Researcher: What chemical problem does this site on the BON domain-containing protein from the Terrabacteria group pose? It mixes tryptophans and leucines with histidines and charged residues.

The target sequence is: MNTRPSQQPPGHYELRIEGHLSEHWSTWFDGLTLTHADDGTTILRGPVTDQAQLHGLIARIRDLGATLLSVNVSDADS

The starting antibody Fv is: VH: EVTLKESGPALVKPTQTLTLTCTFSGFSGGSSSILIGWIRQPPGKALEWLANILGNDTKHYNPSLKNRLTISKDTSKNQVVLTMTNMDPVDTATYYCARGTQYGFDVWGQGTMVTVSS VL: DIQMTQSPSSLSASVGDRVTITCLASEDISDDLAWYQQKPGKAPKLLIYAADKLQSGVPSRFSGSGSGTDYTLTISSLQPEDFATYYCQQNEELPYTFGGGTKVEIK

The predicted pose of the binder on its target:
Amino acid sequence: MNTRPSQQPPGHYELRIEGHLSEHWSTWFDGLTLTHADDGTTILRGPVTDQAQLHGLIARIRDLGATLLSVNVSDADS
Amino acid sequence: EVTLKESGPALVKPTQTLTLTCTFSGFSGGSSSILIGWIRQPPGKALEWLANILGNDTKHYNPSLKNRLTISKDTSKNQVVLTMTNMDPVDTATYYCARGTQYGFDVWGQGTMVTVSS
Amino acid sequence: DIQMTQSPSSLSASVGDRVTITCLASEDISDDLAWYQQKPGKAPKLLIYAADKLQSGVPSRFSGSGSGTDYTLTISSLQPEDFATYYCQQNEELPYTFGGGTKVEIK
């Protein structure tokens, strides 16, 4: 089992989306940073204050018609 | 099932302000999940995107019309409202509201014809 | 703004023909392209999204291809219900822009 405990309710998250999501959608996701990965996926990255905000971001991915591939707690590195 | 229907005046005089209403239903996340755009089509001509409004109140405007357009929502009535100021005969068109996704507009209203004439 | 140049503007074809419509973007749109069908007096109907993906309920004789700036809609065997005007639209960059349309008529 390779689970890291959460450090605090606020965390830095990575949400990976299948395919290409154009950059103008970033404002739909509370201004999270949007980057296009080499494997053709899109990563939304940034601070998420609590689980309610996280679940809200996940619902917004669905509502835009996108497919969520993974959610990870990330180290801040950009 | 998402449904959308446009309503507004069929005739507007030059210089007047056009107000169009899109009545919507069927969004799975309720009003917070809406993504509704407005597109117009002059008779016999191509489609032109005008504006979007999203459930978090994010708004996008076609910059060629930005000073003339205002988009808003009234979630208590399940309505999106588009206003367009200073109408001109060249603005004569069928106006559509449509559900947007990252892929385009997959559900459209039937459209409403607006004629701008003296 | 990204301009979408659609060709031809019209074509005449017979039932059973293979029909090809092209759409050129003024810049790379990363496959973020939709195709619509519109019949007179009706709203547009989404056929193809993400350049090559078929919308639910659309017959398999419709296909999309291309990448970068060059995109194609193909109807492999034209049917009577396919006589309509077809539009491409890019979704990569605001403002969203449409091609000028291709009217497909019976020969």

Modeller: A binder has to cover greasy side chains without stranding their polar neighbours away from water. All structures and binding effects here are computed, and experiments would be needed to confirm them. HC and LC mark the antibody's heavy and light chains, and residues without a prefix are the target's. Numbering is sequential along each chain.

Researcher: The first trial is HC S32→K in CDR-H1, where the serine only grazes W28. What happens?

Modeller: The mutation is predicted to be neutral, so the starting Fv remains the working design. Lysine also just brushes W28, and its charge apparently finds no partner.

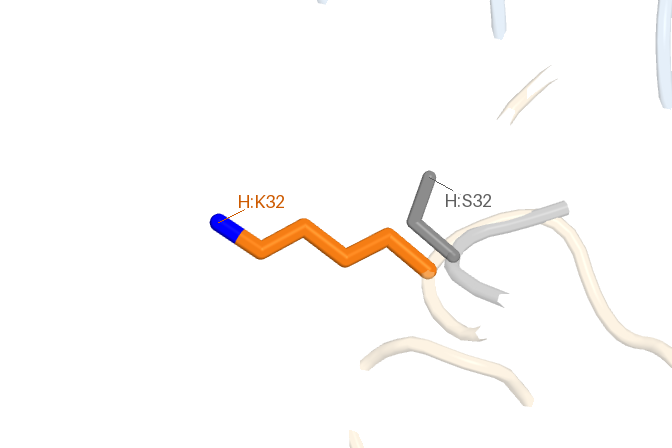
HC S32→K, with the old side chain gray and the new one orange; target residues, blue in other close-ups, are too distant to be drawn. Only one of the repeated predictions is pictured each time, with dashes for its possible hydrogen bonds; only those that persist from model to model count as bonds in the text.

Researcher: And the opposite charge there, HC S32→D?

Modeller: Expected affinity is about the same, and serine stays. Aspartate grazes D63, while HC Q102 loses its packing against L64. This position seems too peripheral for either charge to matter.

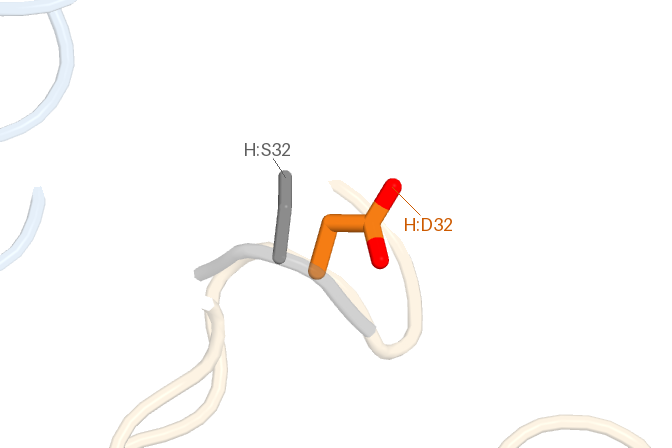
HC S32→D, with no target residue near enough to draw.

Researcher: In CDR-L1, LC D32 makes slight contact with S22. What about LC D32→N?

Modeller: It performs much like the working design in silico and is not kept. Asparagine hydrogen bonds to S22, but LC E92 stops packing against H20, so gain and loss may cancel.

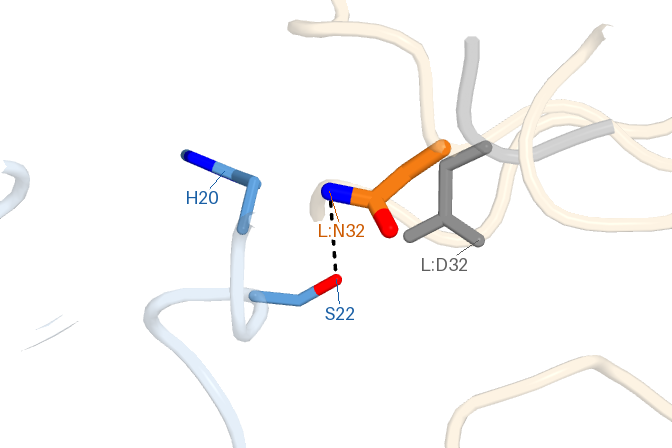
LC D32→N beside target H20 and S22.

Researcher: Nearby, LC S30 rests against H20. How does LC S30→G fare?

Modeller: It is a poorer predicted binder and is dropped. Glycine hardly reaches H20, although LC E92 gains a backbone hydrogen bond to S22. Removing the side chain probably uncovers the histidine and may loosen the loop.

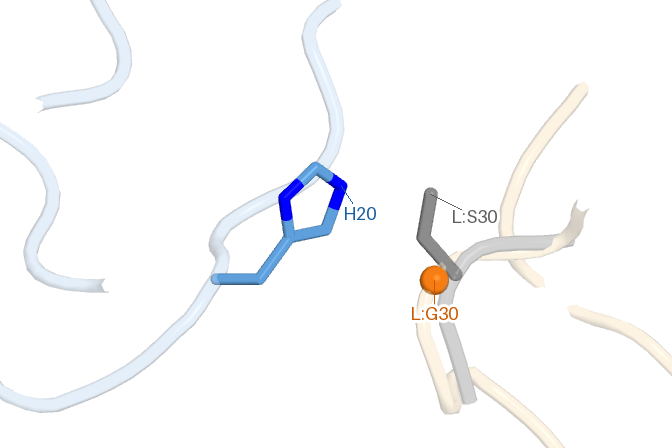
LC S30→G beside target H20.

Researcher: HC G100, in CDR-H3, has no consistent contact with the target. What does HC G100→V do?

Modeller: It is expected to enhance affinity greatly, and it enters the working design. Valine packs against W25. Elsewhere, HC L35 gains contact with W28, and HC S28 hydrogen bonds to R62 and D63. The branched hydrocarbon likely fills a space beside the tryptophan ring, and it may also steady the loop and help seat the heavy chain.

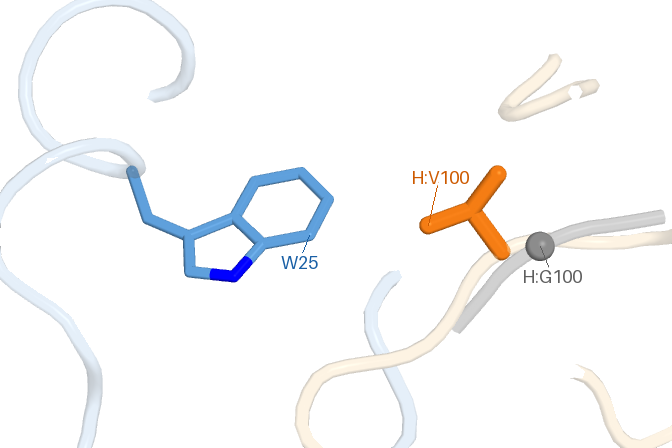
HC G100→V beside target W25.

Researcher: In that loop, HC Q102 lies against L21 and L64, hydrogen bonds to the H20 backbone, and pairs backbone to backbone with L64. What about HC Q102→R?

Modeller: The model finds it about as likely to bind, so glutamine stays. Arginine preserves those contacts, adding a hydrogen bond to the E18 backbone and packing against A66. The cost of bringing a charge near leucines may offset those additions.

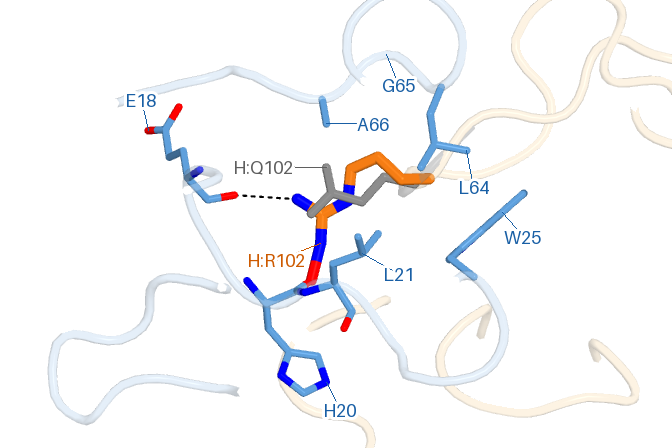
HC Q102→R with target residues including E18, H20, L21, L64 and A66.

Researcher: HC S33, in CDR-H1, sits against D63. What follows from HC S33→R?

Modeller: It is predicted to be neutral and is set aside. Arginine forms a salt bridge with D63 but approaches the like-charged R62. CDR-H3 gains contacts with G65 and A66, while HC S28 loses its hydrogen bonds and HC L35 leaves W25. This looks like an even trade.

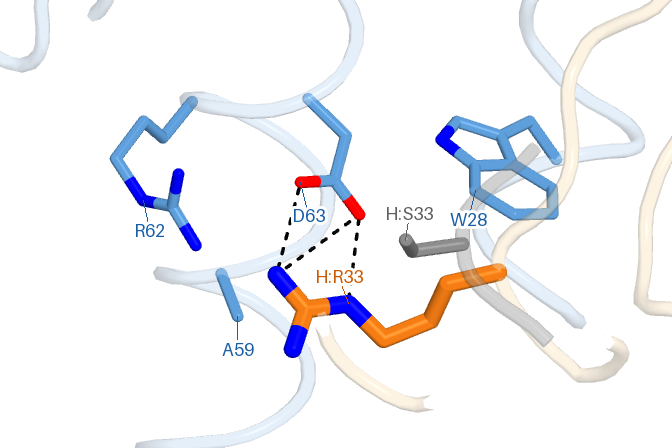
HC S33→R with target W28, A59, R62 and D63.

Researcher: Back at the serine against H20, how does LC S30→Q compare?

Modeller: Predicted binding hardly moves, and serine is retained. Glutamine also packs against H20, so its extra length seems to offer nothing new.

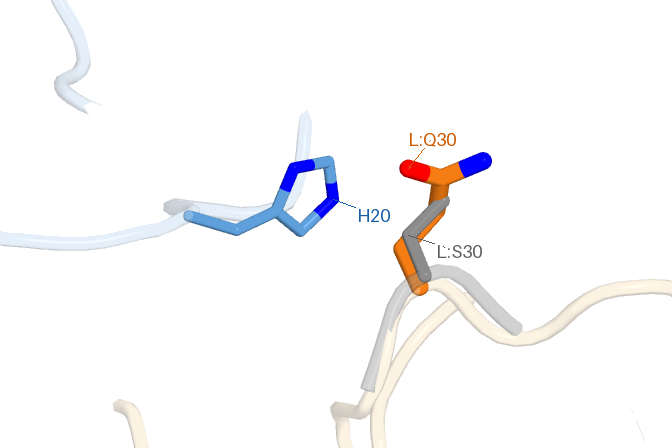
LC S30→Q beside target H20.

Researcher: What about HC S33→D, replacing the serine that touches D63?

Modeller: That is predicted to be deleterious and is rejected. Aspartate makes a salt bridge with R62 but lies against the negative D63. HC Q102 gains A66 yet loses its bond to the H20 backbone, and HC L35 loses W25. A short acid may have little freedom to escape the repulsion.

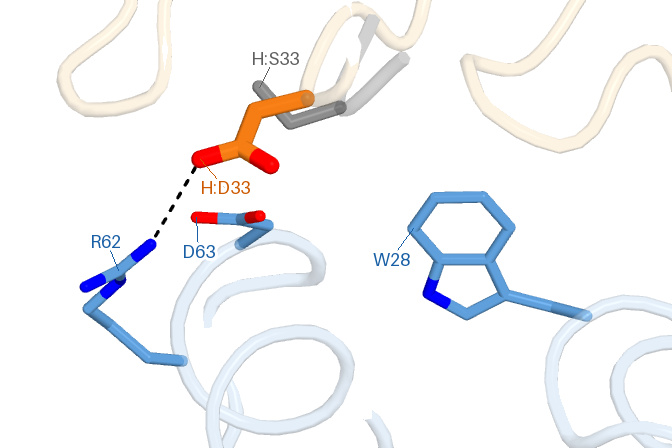
HC S33→D with target W28, R62 and D63.

Researcher: And an acid in place of the serine on H20, LC S30→E?

Modeller: It matches the working design in silico and is not adopted. Glutamate maintains the H20 packing. Taken with glycine and glutamine, this suggests that having a side chain there matters more than its charge.

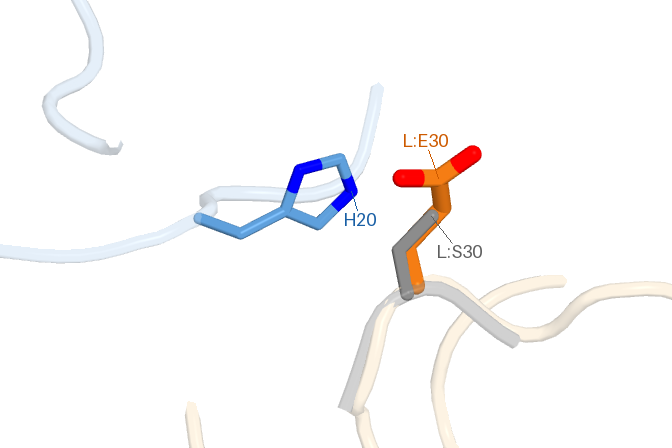
LC S30→E beside target H20.

Researcher: HC S33→Y puts a ring where serine meets D63. What is the result?

Modeller: It underperforms in silico, so serine stays. Tyrosine contacts W28, A59, R60 and D63, and HC Q102 reaches A66, but the HC S28 hydrogen bonds and HC L35's contact with W25 disappear. Arginine loses these too, so perhaps the difference is that tyrosine covers D63 without a compensating charge.

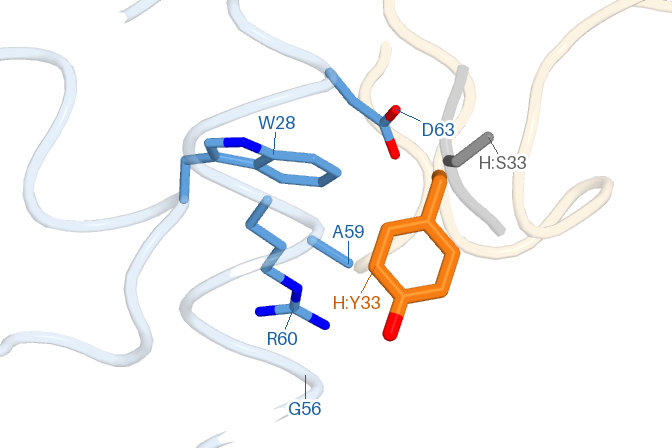
HC S33→Y with target residues including W28, A59, R60 and D63.

Researcher: In CDR-L3, LC E92 packs against H20 and hydrogen bonds to H20 and S22, with a backbone bond to S22 as well. What does LC E92→Q change?

Modeller: Little in expected affinity, and glutamate remains. Glutamine keeps the H20 hydrogen bond and the backbone bond but gives up the rest. LC D32 gains a bond to H20, while HC L35 loses W25. The negative charge itself appears dispensable.

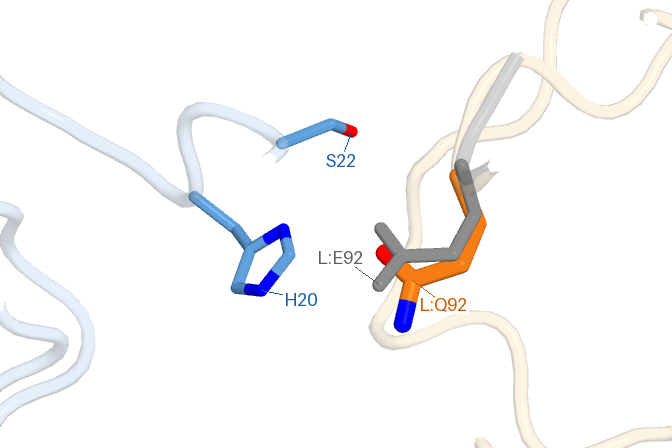
LC E92→Q beside target H20 and S22.

Researcher: HC G55, in CDR-H2, just brushes W28. How about HC G55→Y?

Modeller: By the model, it is less likely to bind, and it is discarded. Tyrosine packs against W28 and HC Q102 gains A66, but hydrogen bonds vanish between HC S28 and R62, HC Q102 and H20, and LC D32 and S22. Accommodating the ring may shift the wider interface.

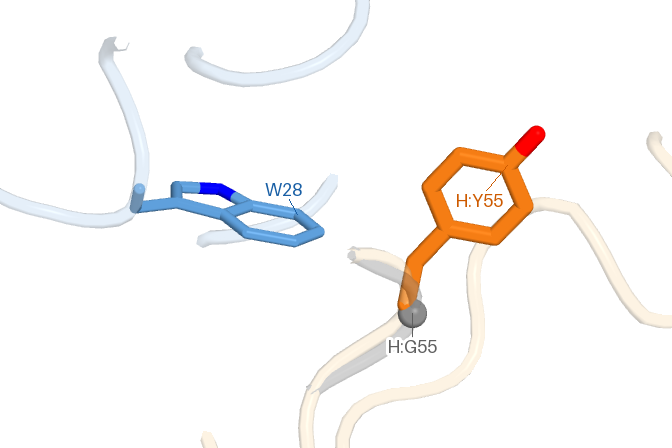
HC G55→Y beside target W28.

Researcher: LC L94, in CDR-L3, leans on H24. What happens with LC L94→N?

Modeller: It is expected to reduce affinity, so leucine stays. Asparagine still meets H24, and LC N91 gains a backbone hydrogen bond to it, so the contacts alone do not explain the drop. Leucine may simply be a better nonpolar cover for the ring.

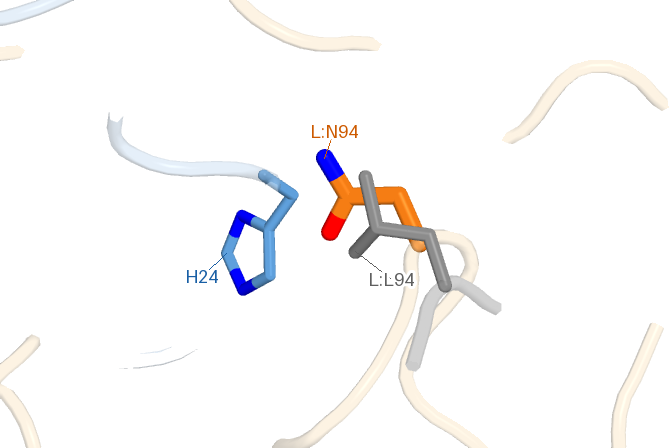
LC L94→N beside target H24.

Researcher: HC Q102→M replaces the glutamine that touches L21 and L64 and bonds to the backbones of H20 and L64. How does it do?

Modeller: It is a better predicted binder, and the mutation joins HC V100 in the working design. Methionine gives up the H20 bond, keeps the backbone pairing with L64, and packs against I17, L21, L64 and A66. This nonpolar patch probably suits a flexible thioether better than glutamine's amide or arginine's charge.

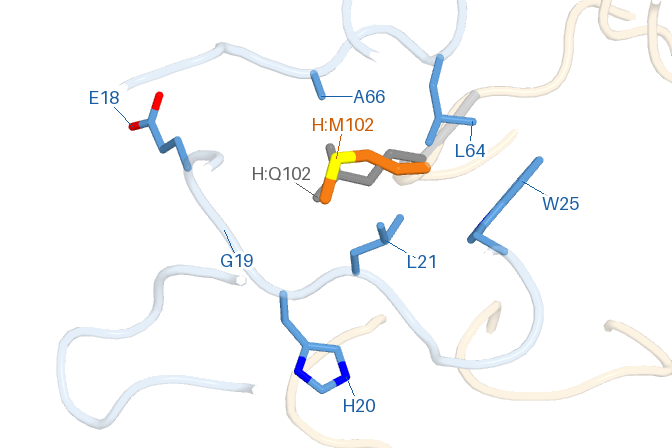
HC Q102→M with target residues including H20, L21, L64 and A66.

Researcher: LC D32 now skims H20 and S22. What about reversing its charge with LC D32→K?

Modeller: The predicted effect is neutral, and it is not carried forward. Lysine hydrogen bonds to the H20 backbone, HC T58 to T27, and LC E92 gains a backbone bond to S22. Such bonds may do little more than replace those made with water.

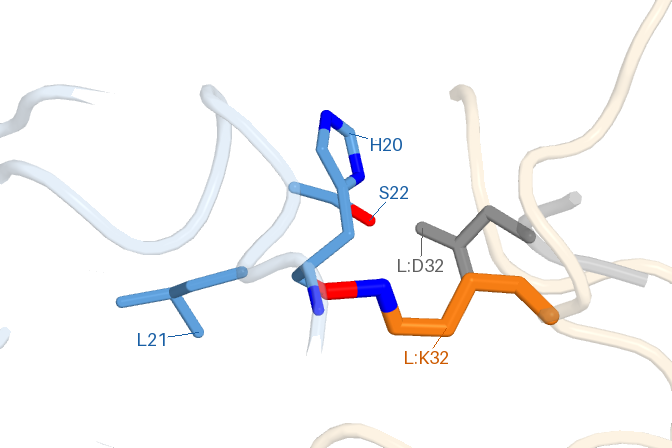
LC D32→K with target H20, L21 and S22.

Researcher: With HC M102 present, HC S33 only grazes D63. How does HC S33→Y fare in this setting?

Modeller: It is again predicted to be deleterious and is left out. Tyrosine packs against D63 with no contacts lost elsewhere, so lost contacts cannot account for it. Shielding the acid from water remains a plausible cost.

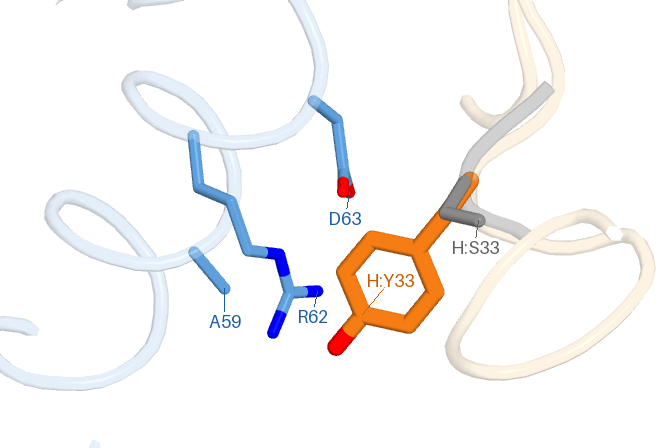
HC S33→Y with target A59, R62 and D63.

Researcher: And LC D32→N in this setting, where aspartate lightly touches H20 and S22?

Modeller: It is about equally likely to bind, by the model, and aspartate stays. Asparagine hydrogen bonds to S22 and the H20 backbone, and LC E92 adds a backbone bond to S22. Extra polar contacts here again seem to bring little.

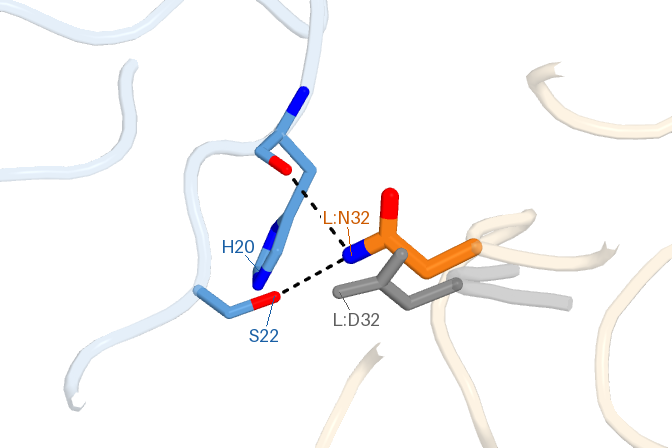
LC D32→N beside target H20 and S22.

Researcher: Which design comes out best overall?

Modeller: The one carrying HC G100→V and HC Q102→M, with the light chain unchanged. It is a far better predicted binder than the starting Fv, and its interface is modelled with confidence.

Its sequences are: VH: EVTLKESGPALVKPTQTLTLTCTFSGFSGGSSSILIGWIRQPPGKALEWLANILGNDTKHYNPSLKNRLTISKDTSKNQVVLTMTNMDPVDTATYYCARVTMYGFDVWGQGTMVTVSS VL: DIQMTQSPSSLSASVGDRVTITCLASEDISDDLAWYQQKPGKAPKLLIYAADKLQSGVPSRFSGSGSGTDYTLTISSLQPEDFATYYCQQNEELPYTFGGGTKVEIK

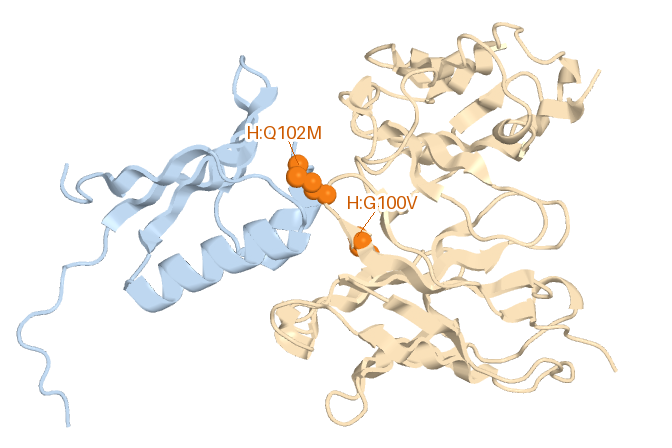
The final complex, with the target pale blue, the binder pale orange, and HC V100 and HC M102 as orange spheres.

Researcher: So what does this target want from a binder?

Modeller: The predictions favor nonpolar CDR-H3 side chains: a compact valine at HC 100 against W25, and methionine at HC 102 against I17, L21, L64 and A66, with its backbone bonded to L64. HC L35 and HC L54 extend the cover over the tryptophans. Around them, hydrogen bonds run from HC S28 to R62 and D63, from HC N56 to the T27 backbone, and from HC Y103 to the E18 backbone, though no trial tests these supporting positions.

The light chain holds the histidines. There the predictions favor a side chain at LC 30 against H20, accept an acid or an amide at LC 92, and prefer leucine to asparagine at LC 94, which meets H24 alongside LC Y96. HC 32 and LC 32 tolerate the polar swaps tried, without gain. The predictions disfavor glycine at LC 30, tyrosine at HC 55, and aspartate or tyrosine at HC 33 beside D63, even where new contacts appear.